# Variants of a minibinder against 2',5' RNA ligase

Target, 2',5' RNA ligase: MSVGVILGFPPDIAEELQRWRASFGDPMAGVIPAHITLVTTTPTKDWEATRSHVREVARRQQPFTVTIAGTGSFRPVSPVVFLNVEDGFGHCVNLHEQLQTGPLERELPFAYHPHVTIAHDVAPESLDEAEAVLKDYRATFPVVSMGLYEHDINGIWQLREELDFGIETDPTGGTSGTSGPGGARRR

Starting minibinder: SNNITDEEMIKMLQEQYKEEKKEMEEEAQKLIDAGGDSRAVKMMLEFAIMYLAQFLYFKLILWRARQ

Modelled complex:
């Protein structure tokens, strides 16, 4: 059994990106929706411990804004074109680091880099087109949850749980009625 | 301490991508031959290759930053 953790997109953005990925010939466009990966496919021995761990990370995370903007490529090393994460980059990094502990702990051979793959292992001309056509693409949206996915025995990615992010709480345990976003203006 | 050129580093990483991808494909085929679900194994393979692609690019970026 293997699991993954991803950030998805609002329906209109998700549908648009899927159409672009399909037009560039990405063979995974019909299999996996566009997403930001937080934890790539990771073997797990204990589903219940894994689910509890991911729930706790989600509960501690506050909602945040993500901007995906402009194209990048892993070329010339590997045949990938992607959209960059601008706003929300640090939140994605922190989520990744928290998730890759406990039952999901694994070696971290490189710094995690959040991105949205839009073309992979396609012709160089298609990679060039993807990079150019979406060069000025920009979308900003709130992220309020993350998806826990499982590779079932039949090899299908299945959403097992959409995990809502937490709401800031008063450390005293009381309800002050003020945990809100207004803190940016006054401290 | 080596004075490896940018072109030489890229070539080394491209070769590493191709070789590690080949090794993953061979290992995946062994799982299929042993009775593993072909679709499940191929999807796991694709995610592993995507991860490899990012990892090797990051190695290049880190190496360039040290030059």
């Amino acid at each position: 059994m293997s699991v993954g953790v991803i950030l998805g997109f609002p329906p209109d953005i998700a549908e648009e990106l899927q159409r672009w990925r399909a037009s560039f010939g990405d063979p995974m466009a019909g299999v996996i929706p566009a997403h930001i990966t937080l934890v790539t496919t990771t073997p797990t021995k204990d589903w219940e411990a894994t689910r509890s761990h991911v729930r706790e990370v989600a509960r501690r995370q506050q909602p945040f804004t993500v901007t995906i903007a402009g194209t990048g490529s892993f070329r010339p090393v590997s045949p990938v074109v992607f959209l960059n994460v601008e706003d929300g980059f640090g939140h994605c990094v922190n989520l990744h680091e928290q998730l890759q502990t406990g039952p999901l702990e694994r070696e971290l051979p490189f710094a995690y880099h959040p991105h949205v793959t839009i073309a992979h292992d396609v012709a160089p001309e298609s990679l060039d087109e993807a990079e150019a056509v979406l060069k000025d693409y920009r979308a900003t949206f709130p992220v309020v949850s993350m998806g826990l996915y499982e590779h079932d025995i039949n090899g299908i990615w299945q959403l097992r749980e959409e995990l809502d992010f937490g709401i800031e709480t008063d450390p005293t345990g009381g309800t002050s009625g003020t945990s809100g976003p207004g803190g940016a203006r006054r401290r | 301490s080596n004075n490896i050129t940018d072109e030489e580093m890229i070539k080394m990483l491209q070769e590493q991508y191709k070789e590690e991808k080949k090794e993953m494909e061979e290992e995946a085929q062994k799982l299929i031959d042993a009775g593993g679900d072909s679709r499940a194994v191929k999807m796991m393979l694709e995610f592993a290759i995507m991860y490899l692609a990012q990892f090797l690019y990051f190695k290049l970026i880190l190496w360039r930053a040290r030059q």

All structures and effects described here come from computational predictions of the binding interface, and none was measured.

## Variant 1: p.Tyr17His

The mutation p.Tyr17His, in the binder's first helix, was predicted to be neutral relative to the starting design, which remained the reference. Tyr17 had rested against target Ser78 and Pro79 and hydrogen-bonded to Asp121. Histidine kept the packing but lost the bond, while contacts appeared elsewhere with target Val31, Thr41 and Pro76. The bond may have been dispensable, or those gains may have offset it.

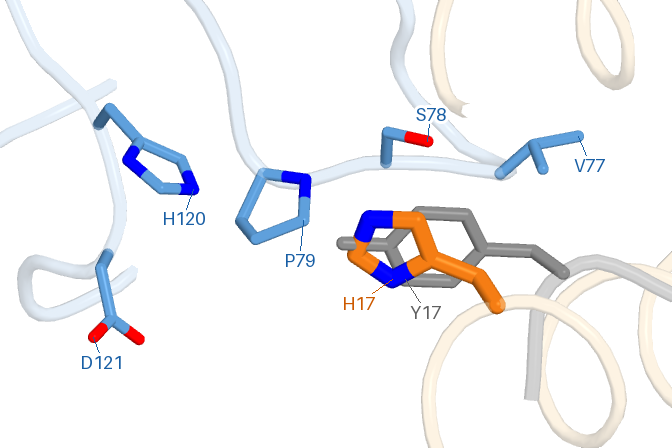
The p.Tyr17His site near target Ser78, Pro79 and Asp121, with the old side chain gray, the new one orange and target residues blue. In every panel, a dashed line is a polar contact in that particular model; only those that persist from model to model count as bonds in the text.

## Variant 2: p.Arg39Tyr + p.Met43His

Together, p.Arg39Tyr + p.Met43His in the second helix were predicted to impair binding and were discarded. In the reference, Arg39 grazed target Val31, and Met43 lay against Val31 and Trp157. The variant could not be placed reliably on the target, so there were no new contacts to explain the result or single out either mutation.

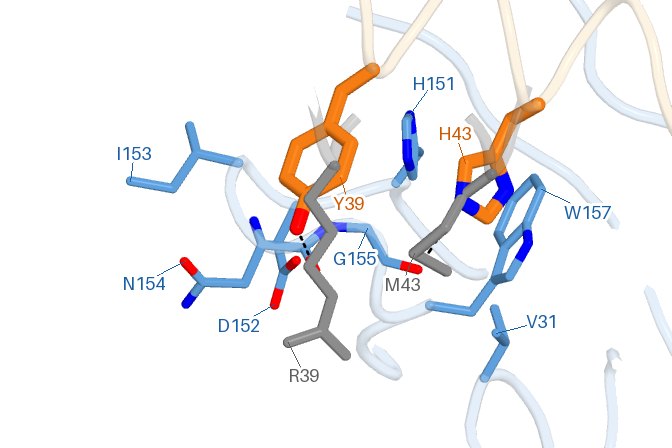
The p.Arg39Tyr + p.Met43His sites with target Val31, His151 and Trp157.

## Variant 3: p.Glu46Tyr

In the second helix, p.Glu46Tyr was predicted to improve binding greatly, and this variant became the reference. Glutamate had touched only target Met28, whereas tyrosine also reached Ile32 and His35. A carboxylate is costly to bury, and a broad aromatic ring probably made a better cover for these largely nonpolar loop residues.

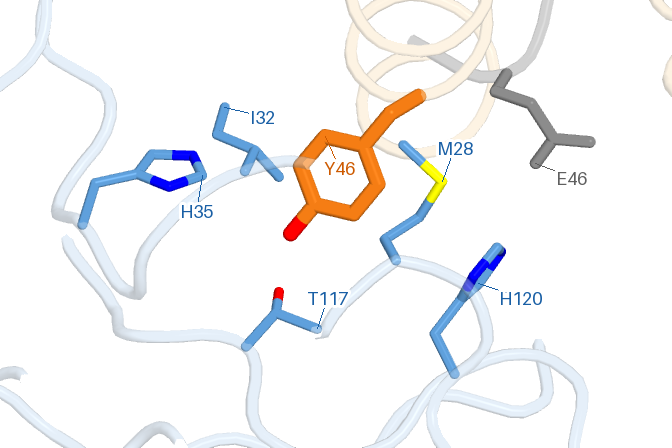
The p.Glu46Tyr site with target Met28, Ile32 and His35.

## Variant 4: p.Tyr51Met

The substitution p.Tyr51Met was predicted to be deleterious and was not kept. From the second helix, Tyr51 had spanned target Thr40, Arg106, Pro109 and Phe110; methionine retained only Thr40. Farther away, the binder lost contacts with target Asp121 and Ser78. A flexible chain apparently could not replace a flat ring against this loop surface, despite being hydrophobic.

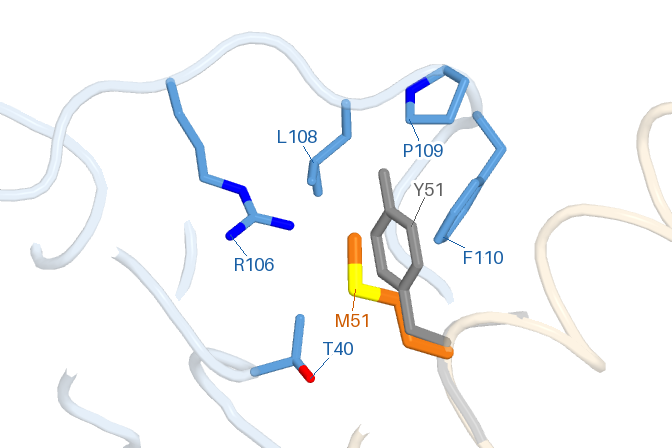
The p.Tyr51Met site with target Thr40, Arg106, Pro109 and Phe110.

## Variant 5: p.Met43Ala

Shortening a side chain with p.Met43Ala was predicted to be tolerated, leaving the reference unchanged. Methionine had contacted target Val31, Ile32, Tyr149 and Trp157, and alanine still touched Ile32 and Trp157. The extra reach of methionine therefore seemed to add little: a well-connected side chain is not necessarily an essential one.

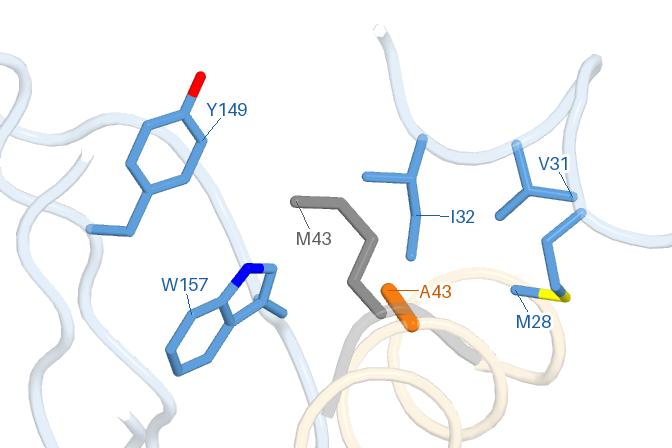
The p.Met43Ala site with target Val31, Ile32, Tyr149 and Trp157.

## Variant 6: p.Tyr46Gln + p.Gln54Tyr

The pair p.Tyr46Gln + p.Gln54Tyr was predicted to be severely damaging and was dropped. Gln46 kept target Met28 and hydrogen-bonded to His120, but gave up Ile32 and His35. Two turns along the binder helix, Tyr54 stayed against target Phe74 and Phe110, exchanged His115 for His113, and bonded to the Ala111 backbone.

Elsewhere, contacts with target Asp121 and Ser78 disappeared, and binder Glu25 approached the like-charged Asp121. Losing the ring at 46, adding bulk at 54, or both could have been responsible.

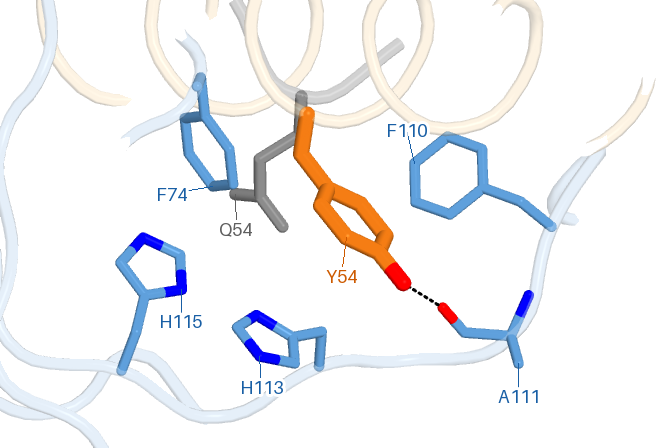
The p.Gln54Tyr site with target Phe74, Phe110, Ala111, His113 and His115.

## Variant 7: p.Ser38Thr + p.Met44Ala

Combining p.Ser38Thr + p.Met44Ala was predicted to be beneficial, and both second-helix mutations entered the reference. Neither serine nor threonine at 38 had a consistent target partner, and Ala44 touched target His151 just as methionine had. The contacts did not explain the gain, which could not be assigned to either mutation.

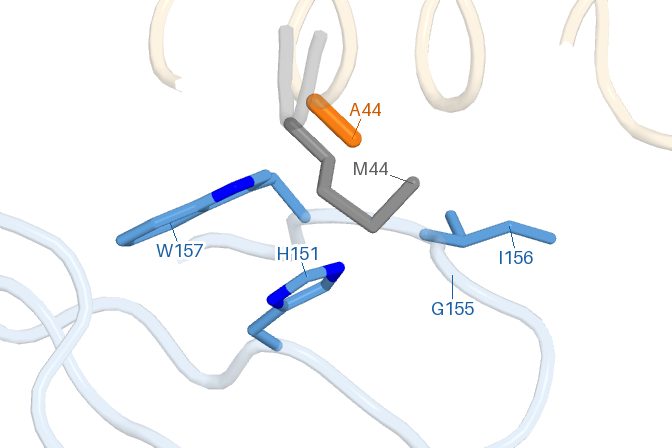
The p.Met44Ala site with target His151, Ile156 and Trp157.

## Variant 8: p.Tyr51Trp + p.Leu60Tyr

The double mutation p.Tyr51Trp + p.Leu60Tyr was predicted to improve binding and was carried forward. Trp51 met the same target residues as tyrosine had in the reference: Thr40, Pro109 and Phe110. Late in the second helix, Tyr60 kept leucine's contact with target Val77 but not Pro76, while binder Phe58 gained target His113. Either larger side chain might have fitted better, but this variant did not separate them.

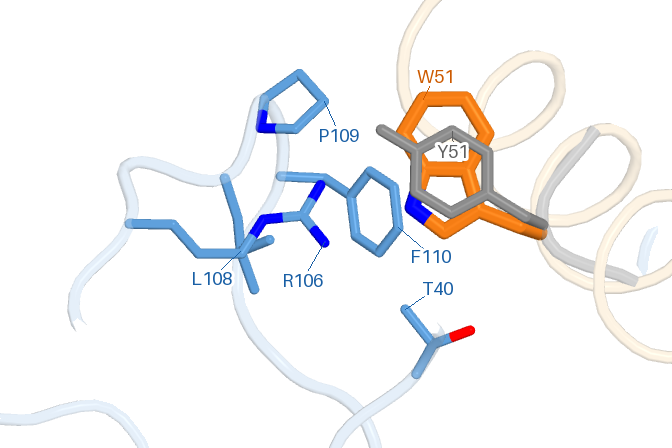
The p.Tyr51Trp site with target Thr40, Pro109 and Phe110.

## Variant 9: p.Asp33Asn + p.Trp51Tyr

The effect of p.Asp33Asn + p.Trp51Tyr was predicted to be neutral, so the reference stood. Position 33, in the first helix, made no lasting target contact in either form, and Tyr51 matched tryptophan's packing against target Thr40, Pro109 and Phe110. Unless Asn33 masked a difference, the two rings were about interchangeable, suggesting that Tyr60 had contributed to the preceding gain.

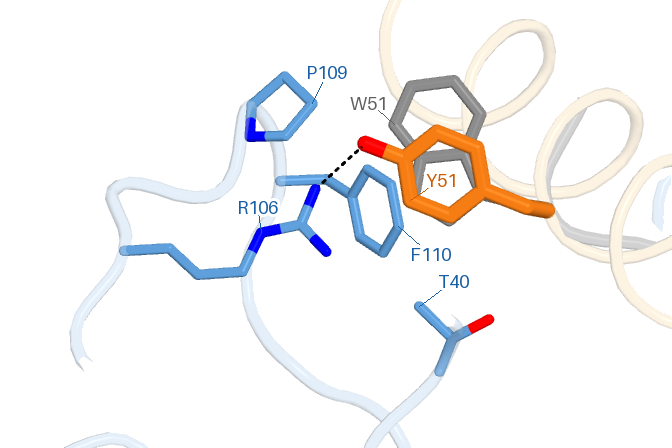
The p.Trp51Tyr site with target Thr40, Pro109 and Phe110.

## Variant 10: p.Trp51Glu

Introducing a charge with p.Trp51Glu was predicted to impair binding, and tryptophan was retained. Glutamate formed a salt bridge with target Arg106 and still touched Phe110, but lost Thr40 and Pro109. Contacts around target His120 and Ser78 also shifted. An ion pair must repay the cost of shedding water, and this one apparently did not make up for the missing ring.

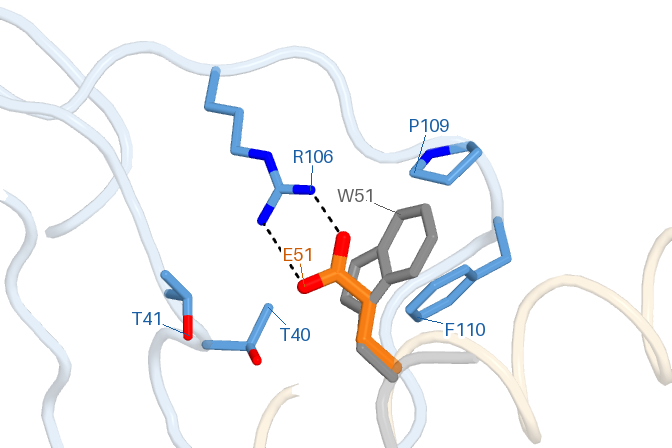
The p.Trp51Glu site with target Thr40, Arg106, Pro109 and Phe110.

## Variant 11: p.Trp51Tyr + p.Phe55Pro

Jointly, p.Trp51Tyr + p.Phe55Pro were predicted to be strongly deleterious and were set aside. Tyr51 traded target Pro109 for packing and a hydrogen bond with Arg106, while Pro55 kept phenylalanine's partners, target Pro109 and Phe110. Binder Tyr46 and Met50 lost target His120 and Thr117, respectively.

Because Tyr51 had been tolerated in variant 9, proline was the likelier cause. It lacks the amide hydrogen needed for helical hydrogen bonding and may have distorted the second helix.

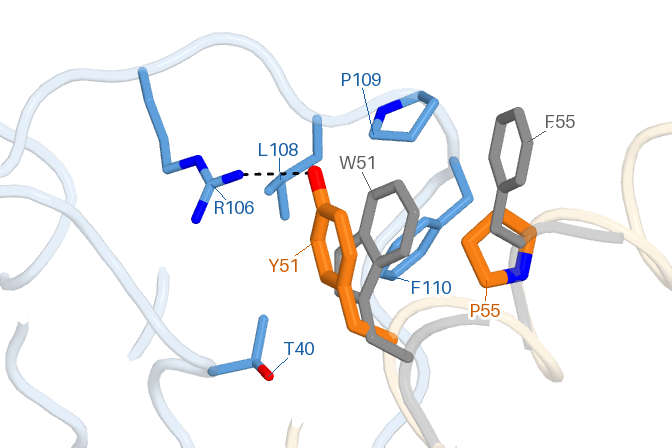
The p.Trp51Tyr + p.Phe55Pro sites with target Thr40, Arg106, Pro109 and Phe110.

## Variant 12: p.Phe47Asn

On its own, p.Phe47Asn was predicted to impair binding severely and was not adopted. From the middle of the second helix, Phe47 had nestled among target Ile6, Ile32, His35 and Trp157. Asparagine replaced that packing with a hydrogen bond to target Tyr149, and binder Ala44 and Tyr46 lost target His151 and His120, respectively. The small polar amide probably left a hydrophobic pocket unfilled.

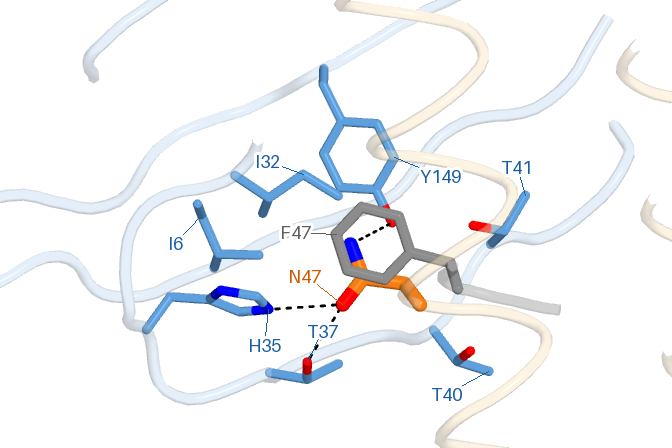
The p.Phe47Asn site with target Ile6, Ile32, His35 and Tyr149.

## Variant 13: p.Lys21Asn + p.Leu31Gln

In the first helix, p.Lys21Asn + p.Leu31Gln were predicted to be damaging, and neither was kept. Lys21 had lain against target Asp121 and formed a salt bridge with it, whereas asparagine offered only a hydrogen bond. Leu31 had brushed target Asn154 and Gly155, and glutamine brushed only Gly155. The lost charge pair was a plausible cause, although an effect of Gln31 could not be excluded.

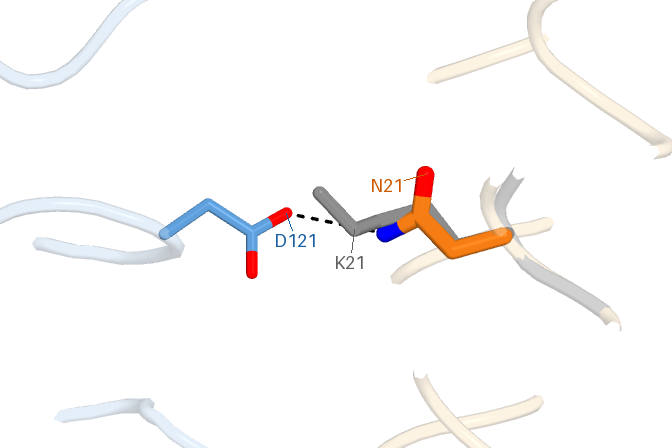
The p.Lys21Asn site with target Asp121.

## Variant 14: p.Tyr46Asp + p.Gln54Leu

The combination p.Tyr46Asp + p.Gln54Leu was predicted to be highly deleterious, and the reference held. Asp46 still touched target Met28 and Ile32, but lost His35 and replaced packing against His120 with a hydrogen bond. Leu54 kept target Phe74 and Phe110 and added His115. A carboxylate beside nonpolar residues may have been costly, as inferred for Glu46, but the leucine's share was unknown.

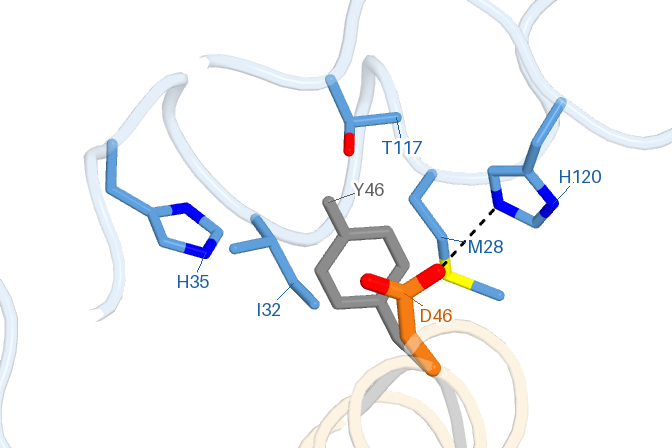
The p.Tyr46Asp site with target Met28, Ile32, His35 and His120.

## Variant 15: p.Arg39Ala + p.Trp51Glu

Pairing p.Arg39Ala + p.Trp51Glu was predicted to impair binding, and the variant went no further. Arg39 had packed against target Val31 and hydrogen-bonded to its backbone; alanine scarcely reached it. Glu51 again paired with target Arg106, this time keeping Thr40 and losing Pro109 and Phe110. Since Glu51 alone had been similarly unfavorable, the value of Arg39 remained uncertain.

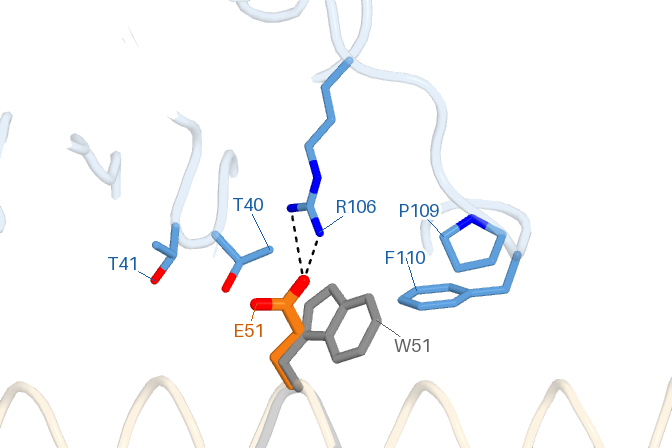
The p.Trp51Glu site with target Thr40, Arg106, Pro109 and Phe110.

## Variant 16: p.Arg39Ala + p.Tyr46Ile

The mutations p.Arg39Ala + p.Tyr46Ile were predicted to be deleterious and were discarded. Ala39 again lacked the bond to the backbone of target Val31. Ile46 kept target Met28 and Ile32 and added Val31, but lost His35 and His120, while other contacts rearranged. Isoleucine may have suited the nonpolar part of this patch without spanning it as tyrosine did, though its effect was not isolated.

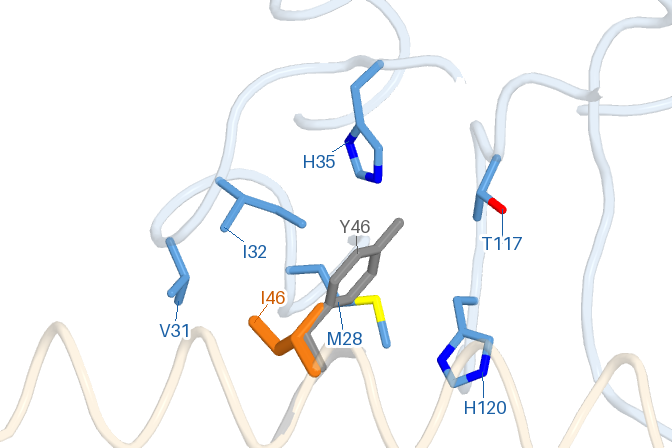
The p.Tyr46Ile site with target Met28, Val31, Ile32, His35 and His120.

## Variant 17: p.Gln54Phe + p.Phe58Trp

Enlarging two second-helix residues with p.Gln54Phe + p.Phe58Trp was predicted to be severely damaging, and the reference was retained. Phe54 added target His113 to Phe74 and Phe110, while Trp58 kept target Phe110 and swapped His113 for Ala111. Binder Tyr17 and Lys42 lost packing against target Asp121 and Val31, respectively. The local contacts offered no clear explanation, although extra bulk on adjacent turns may have shifted the binder.

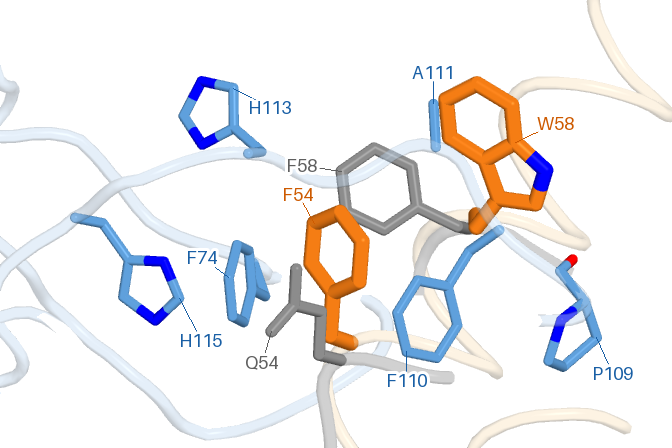
The p.Gln54Phe + p.Phe58Trp sites with target Phe74, Phe110, Ala111 and His113.

## The best design and what the target favors

Variant 8 was the best design overall, carrying p.Ser38Thr + p.Met44Ala + p.Glu46Tyr + p.Tyr51Trp + p.Leu60Tyr. Together these mutations were predicted to improve binding greatly over the start, and the interface was modelled with confidence.

Final sequence: SNNITDEEMIKMLQEQYKEEKKEMEEEAQKLIDAGGDTRAVKMALYFAIMWLAQFLYFKYILWRARQ

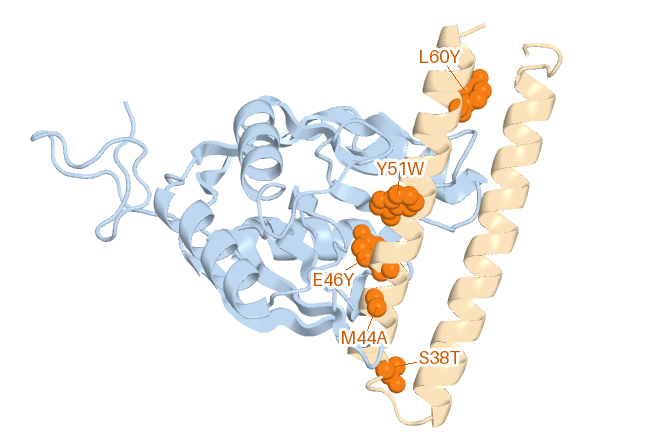
The whole final complex, with the target pale blue, the binder pale orange and side chains that differ from the start as orange spheres.

The predictions favored an intact second helix with an aromatic face. The clearest evidence supported Tyr46, across target Met28, Ile32, His35 and His120, and Phe47, among target Ile6, Ile32, His35 and Trp157. Binder position 51 did best with tyrosine or tryptophan against target Thr40, Pro109 and Phe110, whereas alanine sufficed at binder positions 43 and 44.

With less certainty, because they changed only in pairs, the predictions favored Lys21 opposite target Asp121, Gln54 beside target Phe74, Phe55 and Phe58 against target Phe110, and Tyr60 on target Val77. They disfavored a small polar residue at binder position 47, glutamate at 46 or 51, methionine at 51, and probably proline at 55 or extra bulk around 54. At 47 and 51, a new hydrogen bond or salt bridge was not predicted to repay the loss of a well-packed ring.